The target is a fungal calycin from leotiomyceta.

Target sequence: MAAPENITIDDLTGRWSMIQGVNWLSRKVLNVGSITMTIKQYIDEVGLTHLTIDSKSGSGLPGSTENRLLNNETRHATHPLFGKITGRTAWVNLNDLSSTWLANGWEQGTTRAILMTTEHLDIDGVTYQAGGFEQFNGEHRYIRHIEVLKGGEILKAKLVYDYLGPL

Starting minibinder: MEDMVKAIVIIGKAILFPVYGINSPDGSDASPEAIEIYRKAMEKARRKLKRLARKFKRENGYLELEDFLEWMERN

Co-folded model of the target and the binder:
Amino acid sequence: MAAPENITIDDLTGRWSMIQGVNWLSRKVLNVGSITMTIKQYIDEVGLTHLTIDSKSGSGLPGSTENRLLNNETRHATHPLFGKITGRTAWVNLNDLSSTWLANGWEQGTTRAILMTTEHLDIDGVTYQAGGFEQFNGEHRYIRHIEVLKGGEILKAKLVYDYLGPL
Amino acid sequence: MEDMVKAIVIIGKAILFPVYGINSPDGSDASPEAIEIYRKAMEKARRKLKRLARKFKRENGYLELEDFLEWMERN
Repeated sequence: MAAPENITIDDLTGRWSMIQGVNWLSRKVLNVGSITMTIKQYIDEVGLTHLTIDSKSGSGLPGSTENRLLNNETRHATHPLFGKITGRTAWVNLNDLSSTWLANGWEQGTTRAILMTTEHLDIDGVTYQAGGFEQFNGEHRYIRHIEVLKGGEILKAKLVYDYLGPL
Repeated sequence: MEDMVKAIVIIGKAILFPVYGINSPDGSDASPEAIEIYRKAMEKARRKLKRLARKFKRENGYLELEDFLEWMERN
């Protein structure tokens, strides 16, 4: 469902579901169940934004938890599936983005997004995800634009979300 | 071919495996059971994508990412 107009990137707190089957990859290759997220977003005592995202599959698989701090500091991790990675999360002004895919398509008057950047050190790849709101088929929806750079290839994707309600 | 398949697999990982956590350096924690199931699914997807890319190349005489993706959407 569309999100209420008062739900913005300034507070994504709530329950969300990724729309499955929107692209060929979900339909033809990966064939996974629905994915839901519970998001808690808050600003701490020093003015930094935190995002806690609990994801789970409707297929009964165990979920995962993300803890993101929007301070643009690079952190290192070894992910069980992706190997050695770096990551950072930040507020970004759309005018500062060189990528037209990441910068465009947002609702009128949008000036910023949440940018998630991941380097895949074992394979020399980079993933960018920009999160914000679009009028998707005339509906106010949370959307992520994803751009992956690997070996001269640039792959672009869009993730579309339903709003399920408050916590 | 290898870079193209790897880029598509990275997108698939970003979409699928608690896909919203792939880009969290702060220790996205999926259970060992979920990780193994997703690892197997991604490996199966990688093999299928490689087979499809080879088919596209045989039929068309070249392999370009955007043309391959469009071909996949139609078929």

All structures and binding changes described here were predicted by computer, not measured.

Round 1 paired Y38R with R39A in the binder's second helix, and predicted binding stayed about the same. Tyr38 had rested against the target's Leu61 and Leu81, whereas arginine hydrogen-bonded to the backbone of target Gly63. Ala39 gave up a hydrogen bond to the target's Pro80 backbone and touched Leu81 instead. The pose shifted too, and the exchanges may have offset each other. The starting design remained the reference, the best design so far, on which each new variant was built.

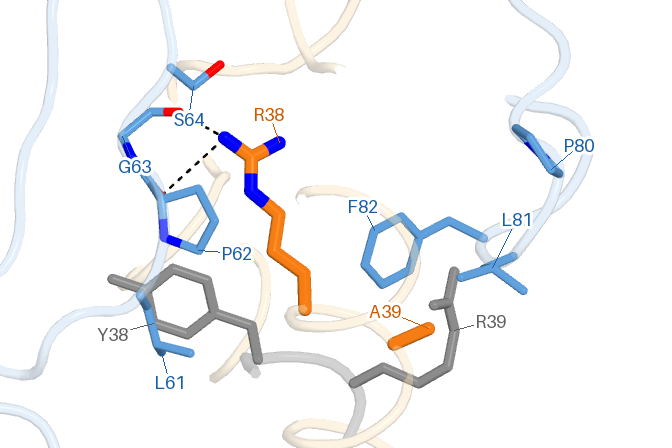
Y38R and R39A near target Leu61, Gly63, Pro80 and Leu81, with old side chains in gray, new ones in orange and target residues in blue. Only one of the repeated predictions is pictured each time, with dashes for its possible hydrogen bonds; the description keeps to bonds found in a majority of the models.

Round 2 tried N23Y, P25D and E73I, with no real change in computed binding. In the binder's long loop, Tyr23 made fuller contact with target Arg68, but Asp25 lost the proline's contact with target Arg75. In the third helix, Ile73 lay against target Trp24 just as glutamate had. The mutations were not kept.

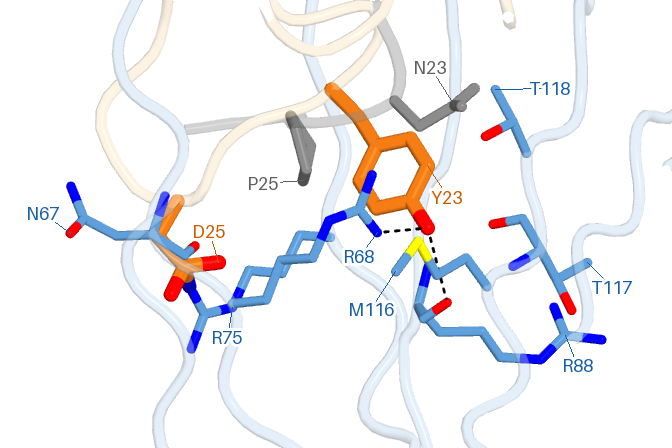
N23Y and P25D beside target Asn67, Arg68 and Arg75, with the old binder overlaid on the new pose.

In round 3, the single mutation G12L made predicted binding far stronger. Gly12, in the first helix, had hardly reached the target's Leu25 and Leu30. Leucine settled against Leu25, Ser26 and Val29 on that same target helix, and binder Ala45 picked up target Leu30. The likely explanation is that a hydrophobic side chain filled space that glycine had left empty, with leucine's greater preference for helices perhaps helping. This variant became the reference.

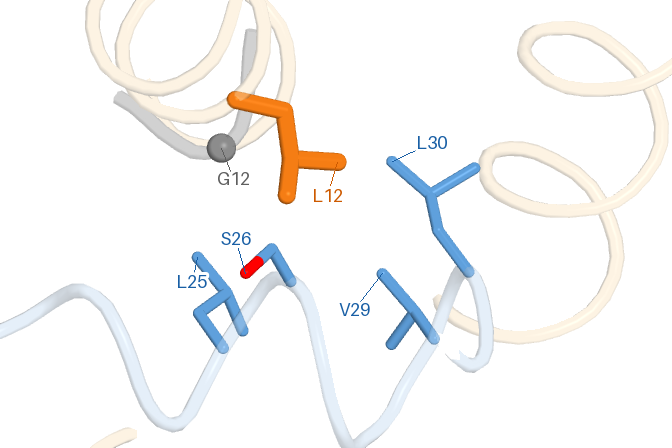
G12L among target Leu25, Ser26, Val29 and Leu30.

Round 4 brought the loop mutations Y20T and S28A, and computed binding went down. Tyr20 had contacted the target's Phe82 and His120 and made a backbone hydrogen bond to its Glu66. Threonine replaced all this with a hydrogen bond to target Arg68. Binder Ser28 had only grazed the target, and alanine made no lasting contact, so losing the aromatic ring seems the likelier cause, though it was not tested alone. Both mutations were dropped.

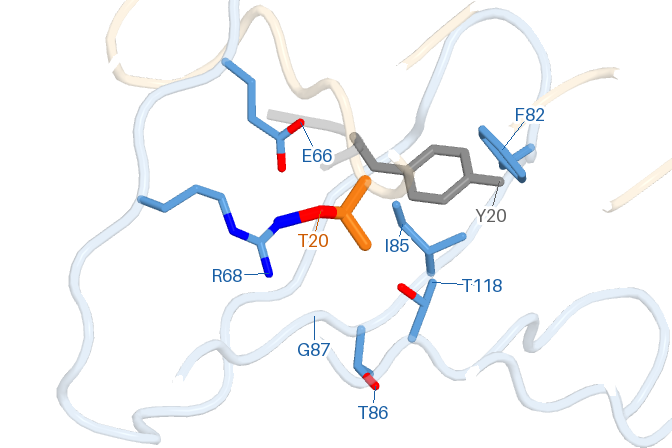
Y20T with target Glu66, Arg68 and Phe82.

Round 5 combined K6E, I11L and M42L, giving stronger predicted binding. In the first helix, Lys6 had sat close to the target's Lys150, and glutamate kept that contact while removing the pairing of like charges. Leu11 retained target Ile146 and Leu155 but exchanged Val22 and Val148 for Leu25 and Ala157. In the second helix, Leu42 reached target Leu81, where methionine had only brushed Leu30. Better charge matching and a closer hydrophobic fit are both plausible, and their shares cannot be separated. All three mutations entered the reference.

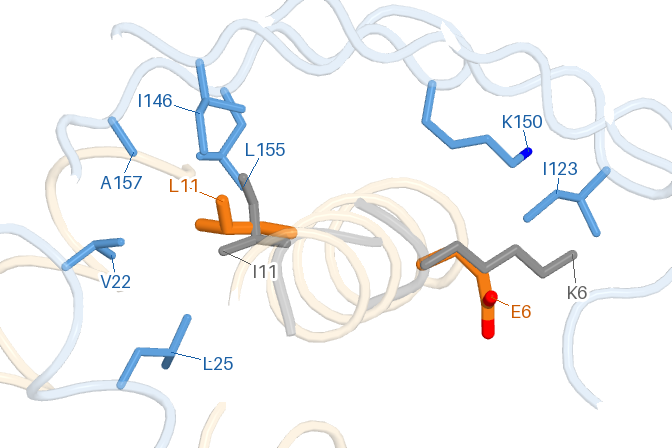
I11L and K6E near target Leu25, Ile146, Lys150, Leu155 and Ala157.

With V19I, K48R and M72L in round 6, computed binding held roughly level. In the loop, Ile19 kept valine's contacts with target Glu66 and Arg68 and added Ile53 and Met116. Binder Arg48 and Leu72 both preserved hydrogen bonds to target Lys28, and Leu72 still met target Trp24. However, binder Leu12 and Ala45 lost touch with target Val29, possibly cancelling the additions. The reference stood.

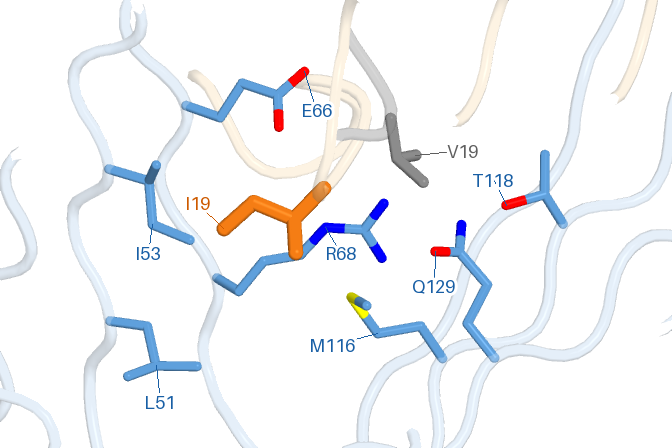
V19I surrounded by target Ile53, Glu66, Arg68 and Met116.

Round 7 introduced D3P, A7W and I22Y, and predicted binding was weaker. Pro3 lost the salt bridge from Asp3 to target Lys150, which the bulky Trp7 now leaned against. Nearby, binder Met4, Glu6 and Ile8 lost their respective contacts with target Glu153, Lys150 and Leu155. In the loop, Tyr22 kept target Ile85 and Gly87 and added Arg75. That pattern suggests trouble at the start of the first helix, without singling out one mutation. None was carried forward.

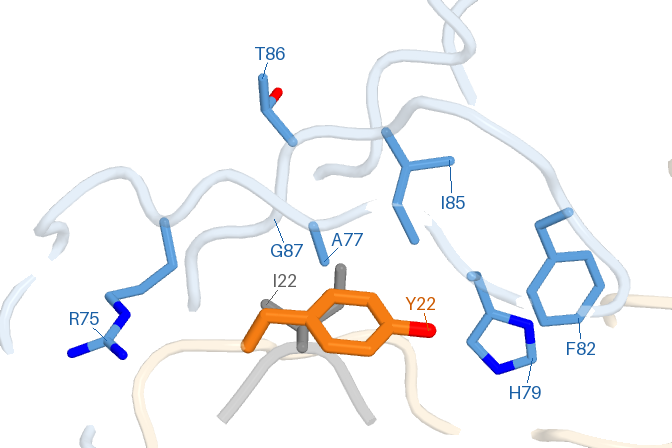
I22Y next to target Arg75, Ile85 and Gly87.

D3L and G21Y followed in round 8, where computed binding fell. Leu3 touched target Gly151 but could not form the salt bridge to Lys150. Tyr21 gained a backbone hydrogen bond to target Glu66, while binder Ile10 exchanged target His120 for Lys150. Both replacements of binder Asp3 had now accompanied a decline, which suggests that its charge mattered, although neither came alone. The reference was unchanged.

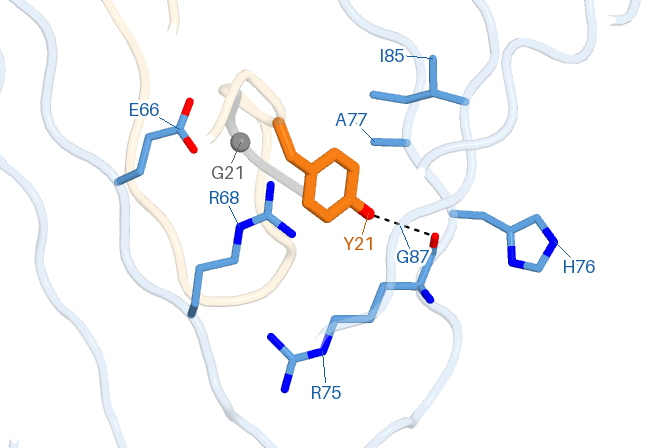
G21Y near target Glu66, Arg68 and Arg75, with the old binder superimposed on the new pose.

Round 9 tested L12P with Y38R, and predicted binding became far weaker. Pro12 still touched target Leu25 and Leu30 but lost Ser26 and Val29. Arg38 lost target Leu61, kept Pro62 and Leu81, and added a hydrogen bond to the Gly63 backbone. Proline is the main suspect, since it lacks the amide hydrogen needed within a helix, and Y38R had been tolerated in different company in round 1. The pair was discarded.

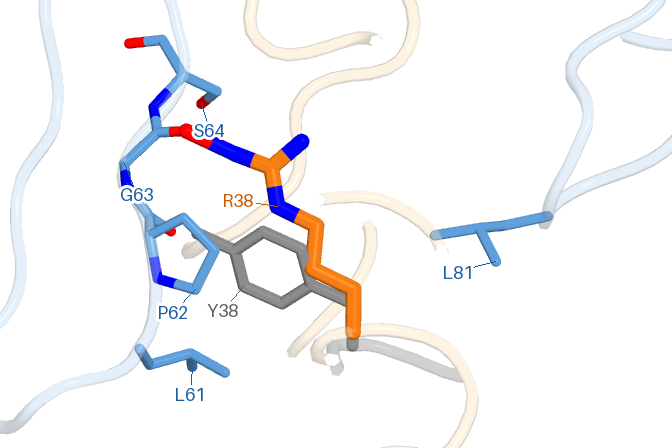
Y38R alongside target Leu61, Pro62, Gly63 and Leu81.

In round 10, I22Q, S28K and E73F left computed binding essentially where it was. Gln22 contacted target Arg75 in place of Ile85 and Gly87. Binder position 28 found no stable partner as either serine or lysine, and Phe73 met target Trp24 as glutamate had. An aromatic ring beside that tryptophan thus brought no evident benefit, and the reference was retained.

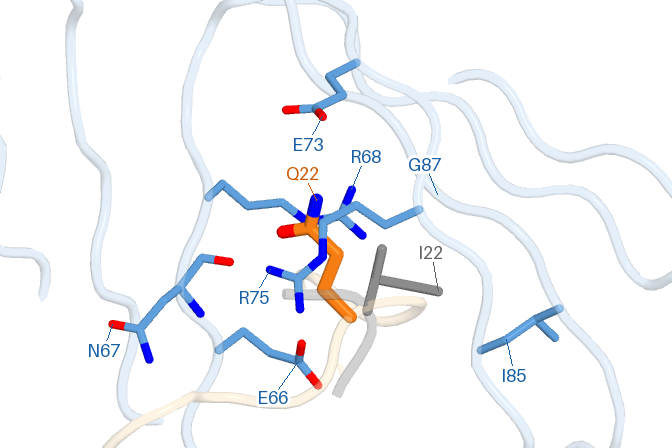
I22Q with target Arg75, Ile85 and Gly87.

Round 11 placed A45L and L49M in the second helix, and computed binding went down. Ala45 had fitted against both Val29 and Leu30 of the target, but leucine kept only Val29. Met49 merely skimmed target Trp24 and Val29, where Leu49 had rested on Val29. Binder Ile8 and Leu11 also lost target Leu25, so a larger residue at position 45 may have disturbed the fit around this target helix. Neither mutation was kept.

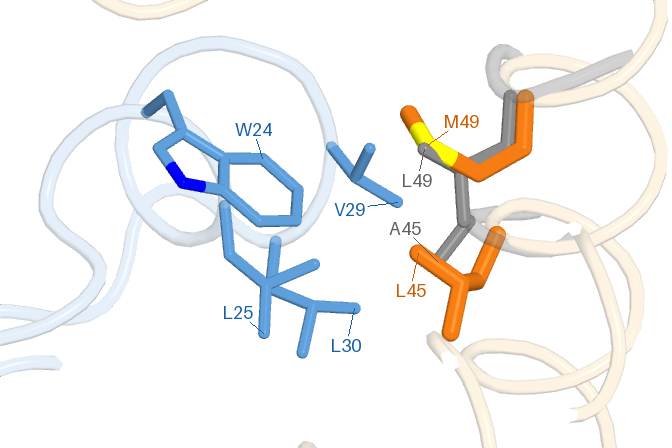
A45L and L49M facing target Trp24, Leu25, Val29 and Leu30.

Round 12 made I8L, S28V and I35V, with little effect on predicted binding. Leu8 held on to target Leu155 but lost Leu25, and Val28 only approached target Ser64 and Thr65. Binder Val35 covered target Pro80 and Leu81 as isoleucine had, so the shorter side chain apparently sufficed. The reference stayed in place.

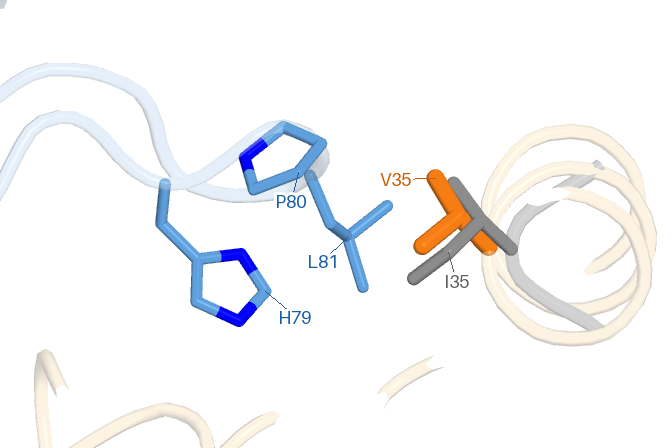
I35V beside target His79, Pro80 and Leu81.

Round 13 tried V19P alone, and computed binding was about unchanged. Val19 had made a backbone hydrogen bond to target Glu66 and contacted Arg68, whereas proline made only a glancing contact with target Ser64. Binder Phe17 also lost target Leu81 and Phe82. Despite some gains elsewhere, the contacts do not readily explain why this cost so little. Valine was retained.

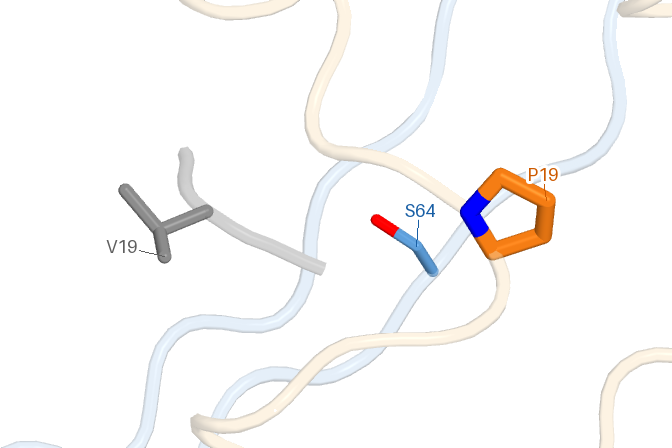
V19P near target Ser64, with the old binder laid over the new pose.

After A14L in round 14, predicted binding was much the same. This first-helix alanine had scarcely reached target Gln129 and Ile146, while leucine engaged Phe82 and Ile146. Meanwhile, binder Ile8 lost target Leu155 and binder Leu11 lost target Leu25. Filling one space may simply have loosened the fit nearby, and the mutation was not adopted.

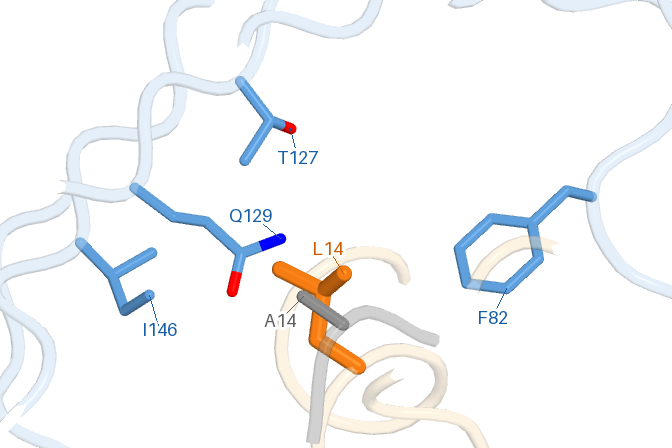
A14L among target Phe82, Thr127, Gln129 and Ile146.

Round 15 joined G21N with Y38K, and computed binding went up. Gly21 had offered the target almost nothing, but asparagine lay against target Asn67 and hydrogen-bonded to it. Lys38 kept the tyrosine's contacts with target Pro62 and Leu81, lost Leu61, and traded a hydrogen bond to the Pro62 backbone for bonds to the Gly63 backbone and Ser64. Lysine plausibly suited this spot because its carbon chain can cover nonpolar groups while its amine reaches polar ones. Either mutation or both could account for the gain, and the pair joined the reference.

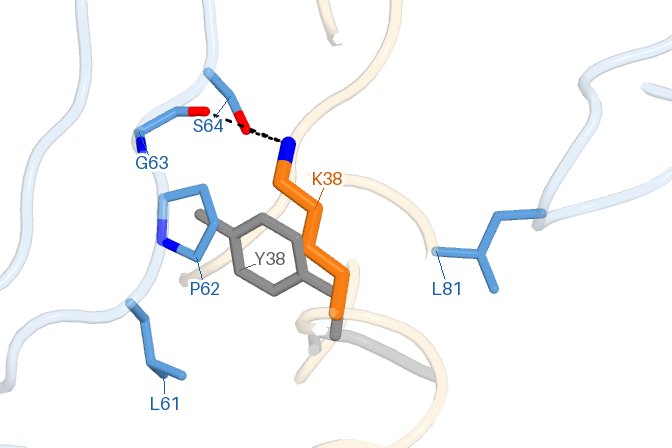
Y38K with target Pro62, Gly63, Ser64 and Leu81.

In round 16, L12M and K48N produced no appreciable shift in predicted binding. Met12 kept target Leu25 and Val29 and touched Leu30 in place of Ser26, suggesting that another flexible hydrophobic residue could do leucine's job. Asn48 hydrogen-bonded to the target backbone at Val29 instead of Lys28. The reference did not change.

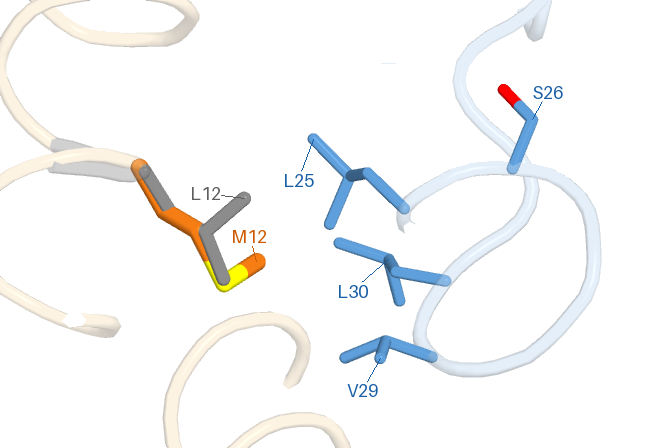
L12M against target Leu25, Ser26, Val29 and Leu30.

The best design overall came from round 15 and carried K6E, I11L, G12L, G21N, Y38K and M42L. Its predicted binding was far stronger than that of the start, and its interface was modelled with confidence.

Final sequence: MEDMVEAIVILLKAILFPVYNINSPDGSDASPEAIEIKRKALEKARRKLKRLARKFKRENGYLELEDFLEWMERN

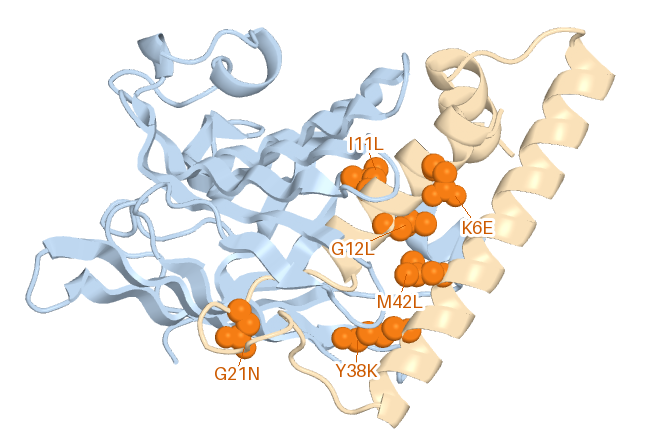
The whole final complex, with the target in pale blue, the binder in pale orange and side chains that differ from the start as orange spheres.

For this target, the predictions most clearly favored a helix-compatible hydrophobic residue at binder position 12, leucine or probably methionine, against target Leu25 and Val29. Aliphatic residues at binder positions 8, 10, 11 and 15 extended that surface over the target's strands, including Ile146, Val148, Leu155 and Leu159. Near target Lys150, the favored designs had acidic residues at positions 3 and 6.

In the binder's loop, the preferred combination was tyrosine at 20 and a hydrogen-bonding asparagine at 21, beside target Asn67. The second helix fared best with lysine at 38 for target Pro62 to Ser64, aliphatic residues at 35 and 42 for target Leu81, and a small Ala45 plus Leu49 for target Val29. Binder positions 19, 28, 48 and 73 tolerated varied side chains.

The predictions argued against glycine or proline at binder position 12, losing the acid at 3 or the ring at 20, a positive charge at 6, and extra bulk at 45. Apart from the case of glycine, those warnings are inferences from mutations made in combination.